The target is the bacterial exodeoxyribonuclease 7 small subunit: MTTKKKLTFEQALSRLEEIVSQLESGEISLEESLKSFEEGKQLVKLCLTKLEEAEKKIQKLEAKPDGSFELTTDEA

The starting antibody Fv, numbered sequentially along each chain: VH: QVQLQQPGAELVKPGASVKVSCKASGYDSTDLRIYWVKQRPGQGLEWIGRIVSEKGKINYNQKFKGKATLTVDKSSSTAYMQLSSLTSEDSAVYYCAIWEYEPGSENDYWGQGTSVTVSS VL: DIVMTQSQKFMSTSVGDRVSVTCKASQNVSYLVAWYQQKPGQSPKALIYSVFYRFSGVPDRFTGSGSGTDFTLTISNVQSEDLAEYFCQQRKDIPRTFGAGTKLELK

Every structure and outcome here is computed, and none rests on a binding measurement.

Under the VH Trp99Tyr/Gly104Trp mutant, interaction with the target is predicted to be favoured. Both changes lie in CDR-H3. Trp99 only grazes the target's Glu18 and Gln22, whereas Tyr99 hydrogen-bonds to Gln22 and rests against Ile28. Trp104 keeps the glycine's backbone hydrogen bond to target Glu39 and adds a broad ring against Lys4, Glu39, Gln42 and Leu43. The extra burial plausibly outweighs losses elsewhere, including the salt bridge from VL Arg91 to target Glu27. The pair becomes the running best.

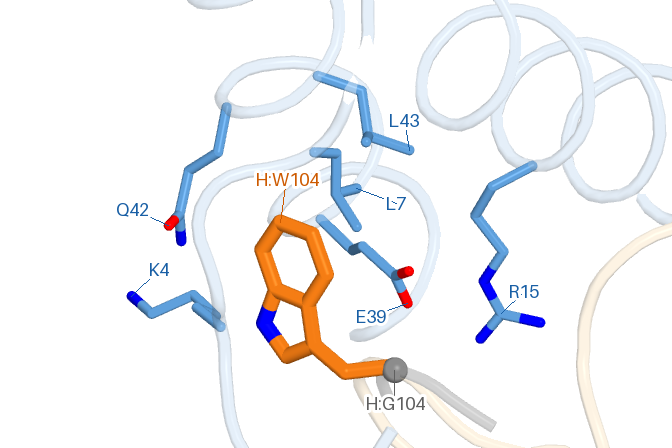
VH Gly104Trp near target Lys4, Glu39, Gln42 and Leu43, with the old side chain gray, the new one orange and the target blue. Only one of the repeated predictions is pictured each time, with dashes for its possible hydrogen bonds; the text goes by what most predictions agree on, which may be fewer bonds.

VL Leu32Ile/Tyr49Phe leaves the Fv a weaker binder in the model. In CDR-L1, Leu32 lies against the target's Glu18 and Ser21, but the β-branched isoleucine reaches only Glu18. Framework Phe49 settles more closely on target Arg15 than the tyrosine does, evidently without compensating.

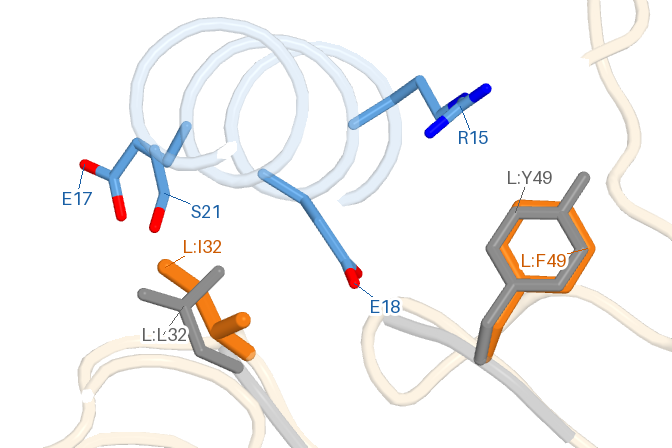
VL Leu32Ile/Tyr49Phe with target Arg15, Glu18 and Ser21.

Computed for VH Val52Arg with VL Tyr31Trp: weaker binding. Val52, in CDR-H2, sits against target Glu27, and Tyr31, in CDR-L1, covers target Leu13 and Ser14. Both replacements are larger and might crowd these contacts, but the mutant has no reliable pose in which to check.

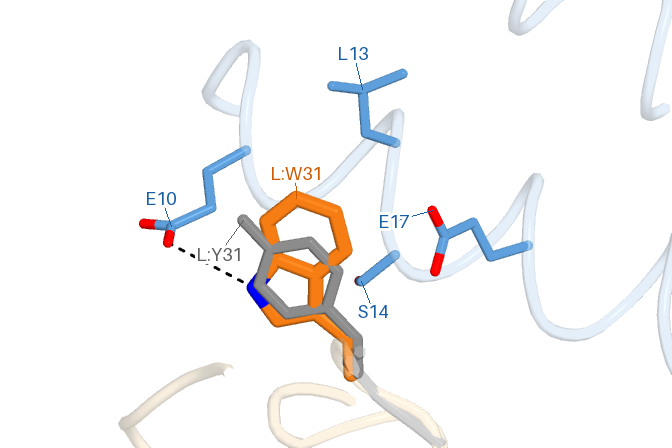
VL Tyr31Trp with target Glu10, Leu13, Ser14 and Glu17.

The binder bearing VH Glu54Val/Glu106Pro is expected to engage the target far less tightly than the running best does. Glu54, in CDR-H2, touches target Ser29. Glu106, in CDR-H3, forms a salt bridge with target Arg15 and a hydrogen bond with Gln22. Proline can make neither and restricts the backbone, so I suspect that change, although the model cannot place this mutant with confidence.

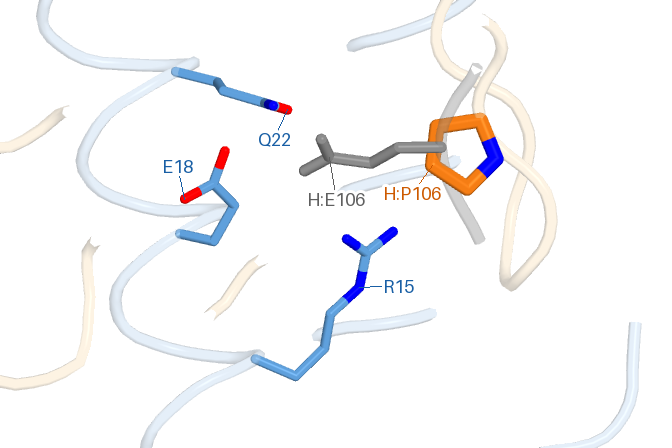
VH Glu106Pro with target Arg15, Glu18 and Gln22.

The VL Leu32Lys/Tyr53Asp changes seem to hurt predicted binding badly. Tyr53, in CDR-L2, lies across the target's Gln11 and Arg15 and hydrogen-bonds to the Gln11 backbone, while Leu32 covers Glu18 and Ser21. Lysine and aspartate look complementary to nearby charges, but they give up nonpolar surface and are costly to desolvate. With no dependable pose, that explanation is tentative.

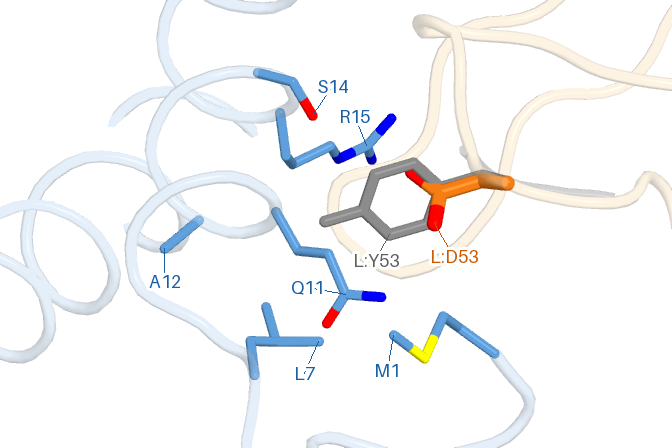
VL Tyr53Asp laid onto the earlier design's pose, near target Leu7, Gln11 and Arg15.

With VH Asp28Asn/Ile34Met, the prediction favours interaction with the target. Neither CDR-H1 position makes a persistent contact before or after, and VH Glu106 actually loses its hydrogen bond to target Gln22, so the contacts do not explain the gain. Removing a negative charge may suit this acidic target, or the loop may settle differently. Both changes join the running best.

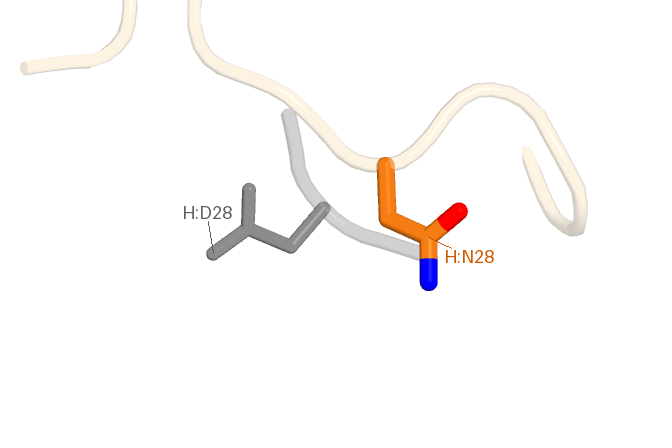
VH Asp28Asn, with no target residue close enough to be drawn.

VH Lys55Leu/Ser105Tyr leaves the Fv a much weaker predicted binder. Lys55, in CDR-H2, hydrogen-bonds to the backbone of the target's Gly26 and Ile28, which a leucine side chain cannot do. In CDR-H3, the backbone hydrogen bond from Ser105 to target Arg15 dwindles to a glancing contact with tyrosine, perhaps because the ring displaces the loop. VH Glu106 regains its bond to target Gln22, but that appears to be poor compensation.

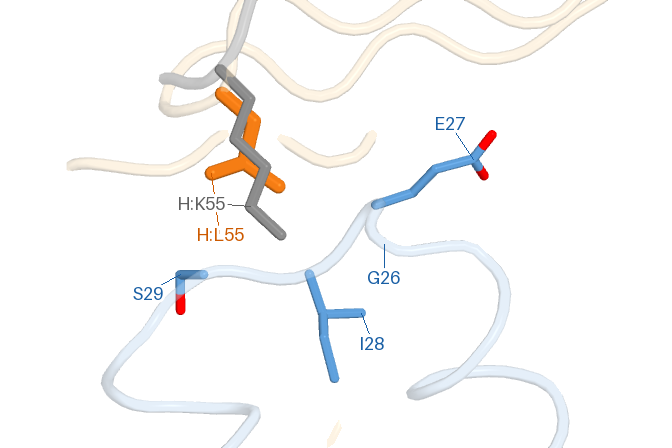
VH Lys55Leu with target Gly26, Glu27, Ile28 and Ser29.

Computed for VH Asp108Tyr with VL Tyr53Phe: tighter binding. Phe53 retains the tyrosine's packing against the target's Leu7, Gln11 and Arg15 without the hydrogen bond to the Gln11 backbone, suggesting that the ring matters more than the hydroxyl. Position 108, in CDR-H3, has no lasting contact as either residue, though another negative charge is gone. VL Tyr31 also picks up target Glu17. The credit cannot be divided, and both changes are carried forward.

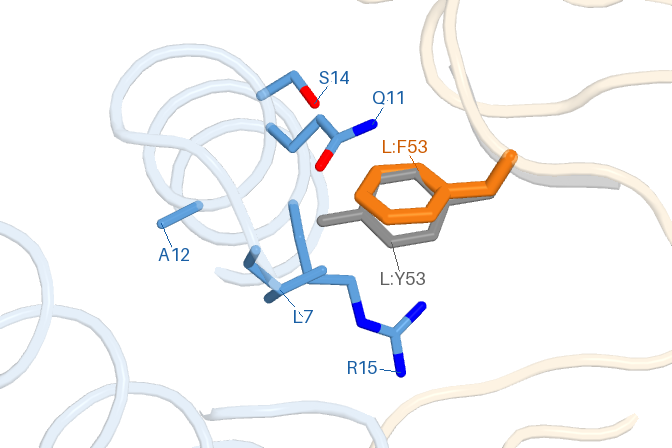
VL Tyr53Phe with target Leu7, Gln11 and Arg15.

The binder bearing VH Ser105Asp and VL Ser30Gly is modelled to engage the target about as tightly as the running best, which stays in place. Asp105 preserves the backbone hydrogen bond to target Arg15 but adds no salt bridge. Gly30, in CDR-L1, loses the serine's hydrogen bond to target Glu17, while VL Tyr31 and Leu32 make new contacts with that glutamate and may make up the difference.

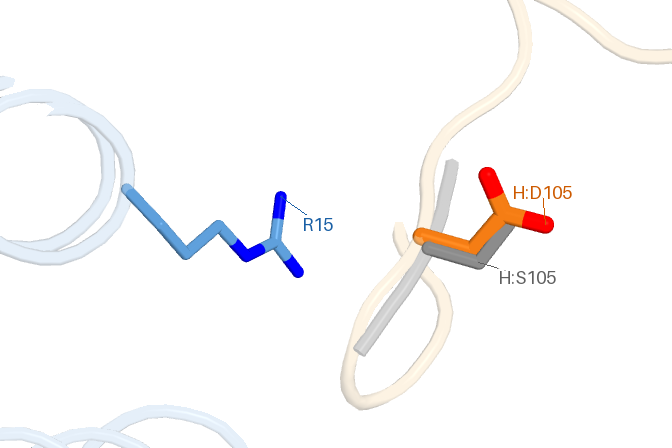
VH Ser105Asp with target Arg15.

The VL Tyr31Arg/Ser50Lys changes appear to hurt greatly in the prediction. Tyr31 covers the target's Leu13, Ser14 and Glu17. Ser50, in CDR-L2, fits against target Ser14, bonding to it through the backbone, and also hydrogen-bonds to Glu18. The nearby glutamates might seem to invite positive charge, but a lysine probably lacks room here and arginine sacrifices the aromatic ring. No trustworthy pose emerges to test either idea.

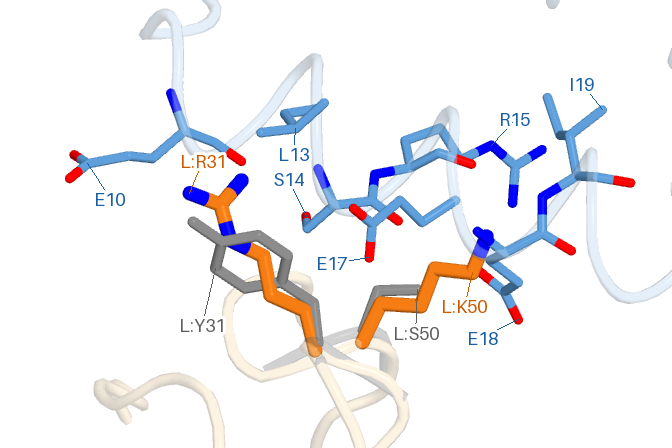
VL Tyr31Arg/Ser50Lys laid onto the earlier design's pose, near target Leu13, Ser14, Glu17 and Glu18.

Under VL Tyr31His/Leu32Arg, the modelled interaction is disfavoured. His31 hydrogen-bonds to the target's Glu10 and Glu17, and Arg32 adds a salt bridge to Glu18 and a hydrogen bond to Ser21. However, the tyrosine's packing on target Leu13 disappears, as does the bond from VL Ser30 to target Glu17. The new polar contacts may not repay the lost burial and the cost of shedding water.

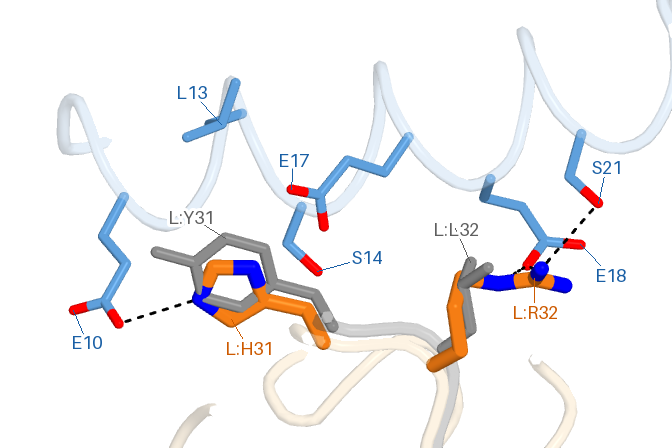
VL Tyr31His/Leu32Arg with target Glu10, Leu13, Glu17, Glu18 and Ser21.

VL Val29Ile/Val51Thr leaves the Fv about as good a binder by prediction, and is not kept. These positions, in CDR-L1 and CDR-L2, make no sustained target contact in either form. Elsewhere, VH Tyr99 gains packing on target Ile28 while VL Tyr31 loses it on target Glu17, an apparently even trade.

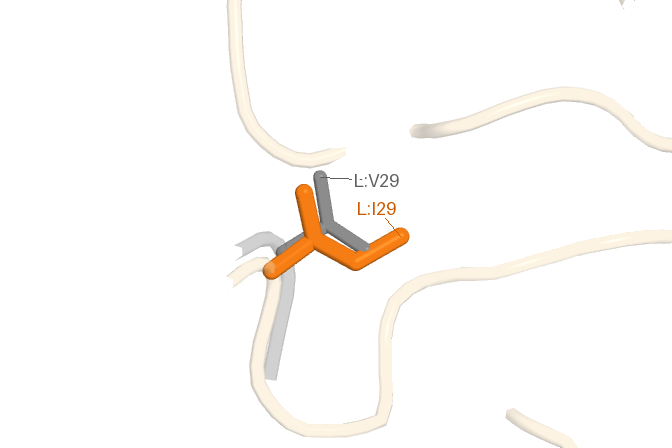
VL Val29Ile, with no target residue near enough to be shown.

Computed for VL Ser30Thr/Tyr31Asn: weaker binding. Thr30 merely brushes target Glu17, and Asn31 takes over the hydrogen bond to it. The asparagine still touches target Ser14 but, like histidine, misses Leu13. The salt bridge from VL Arg91 to target Glu18 also goes, along with some packing by VH Tyr101 and VL Ser50, suggesting a wider loosening.

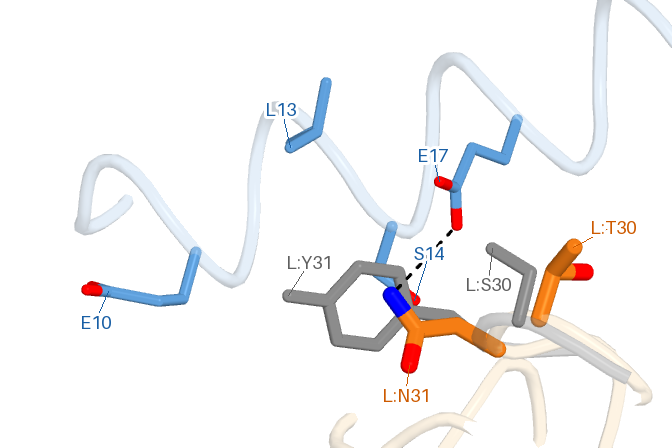
VL Ser30Thr/Tyr31Asn with target Leu13, Ser14 and Glu17.

The binder bearing VH Ser29Gln/Glu54Trp should, by the model, hold the target about as tightly as the running best, which is unchanged. Position 29, in CDR-H1, only skims target Glu32 either way. Trp54 extends the glutamate's contact from target Ser29 to Ile28, but VH Arg33 loses its own contact with that isoleucine. Position 54 thus seems tolerant, which strengthens the suspicion of Glu106Pro in the earlier pair.

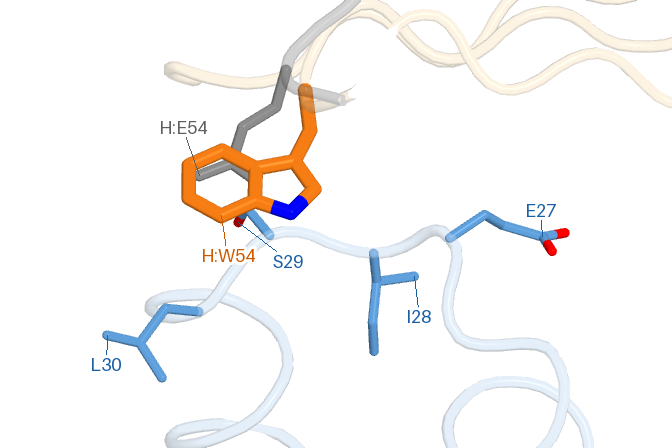
VH Glu54Trp with target Ile28 and Ser29.

The VL Ser30Pro/Leu32Arg changes seem to hurt computed binding. Proline gives up the hydrogen bond to target Glu17 and may constrain CDR-L1. Arg32 again bonds to the target's Glu18 and Ser21, and VL Tyr31 gains contact with target Glu10, but VL Arg91 loses its salt bridge to Glu18 and VL Ser50 its packing on target Ser14. The new arginine may simply be competing for a glutamate that already has a partner.

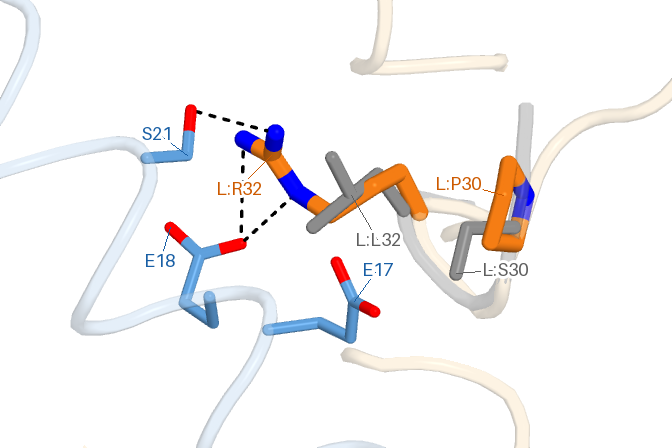
VL Ser30Pro/Leu32Arg with target Glu17, Glu18 and Ser21.

The best design overall carries VH Asp28Asn/Ile34Met/Trp99Tyr/Gly104Trp/Asp108Tyr and VL Tyr53Phe. It is predicted to bind far better than the starting Fv, with moderate confidence in the modelled interface.

Its sequence is: VH: QVQLQQPGAELVKPGASVKVSCKASGYNSTDLRMYWVKQRPGQGLEWIGRIVSEKGKINYNQKFKGKATLTVDKSSSTAYMQLSSLTSEDSAVYYCAIYEYEPWSENYYWGQGTSVTVSS VL: DIVMTQSQKFMSTSVGDRVSVTCKASQNVSYLVAWYQQKPGQSPKALIYSVFFRFSGVPDRFTGSGSGTDFTLTISNVQSEDLAEYFCQQRKDIPRTFGAGTKLELK

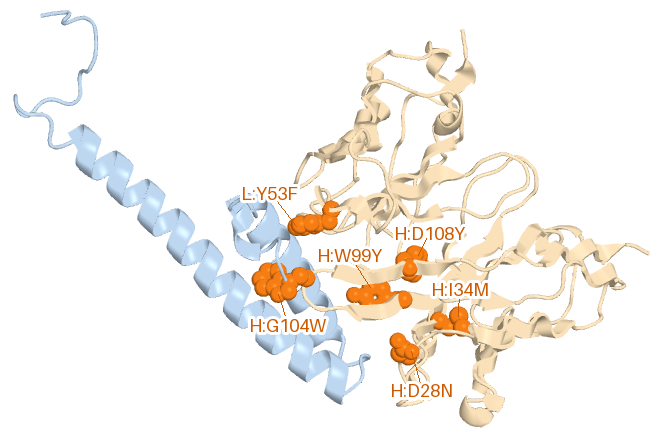
The whole final complex, with the target pale blue, the binder pale orange and the side chains that differ from the start as orange spheres.

The predictions favour aromatic rings laid against this target's helices. In VH, that means Tyr99 at target Gln22, Tyr101 across Glu32, Lys35 and Ser36, and Trp104 against Lys4, Leu7, Glu39, Gln42 and Leu43. In VL, it means Tyr31 over target Leu13, Ser14 and Glu17, with Phe52 and Phe53 covering the surface from Leu7 to Arg15.

Between the rings, the favoured designs keep a few well-placed polar contacts. Target Arg15 pairs with VH Glu106 and bonds to the backbone of VH Glu102 and Ser105, where aspartate also seems acceptable. Target Glu18 is met by a small VL Ser50, a nonpolar VL Leu32 and a single positive partner, VL Arg91. VH Arg33, Arg50, Val52 and Lys57 line the target's loop at Glu27 and Ile28, and VH Lys55 is probably worth keeping beside it.

The predictions argue against proline at VH 106, bulk at VH 105 or VL 50, loss of the ring at VL 53, and replacing VL Tyr31 or Leu32, especially with basic residues aimed at the target's glutamates. Removing acidic residues outside the contact surface may help. Since every mutant combines two changes, each single-position preference remains an inference.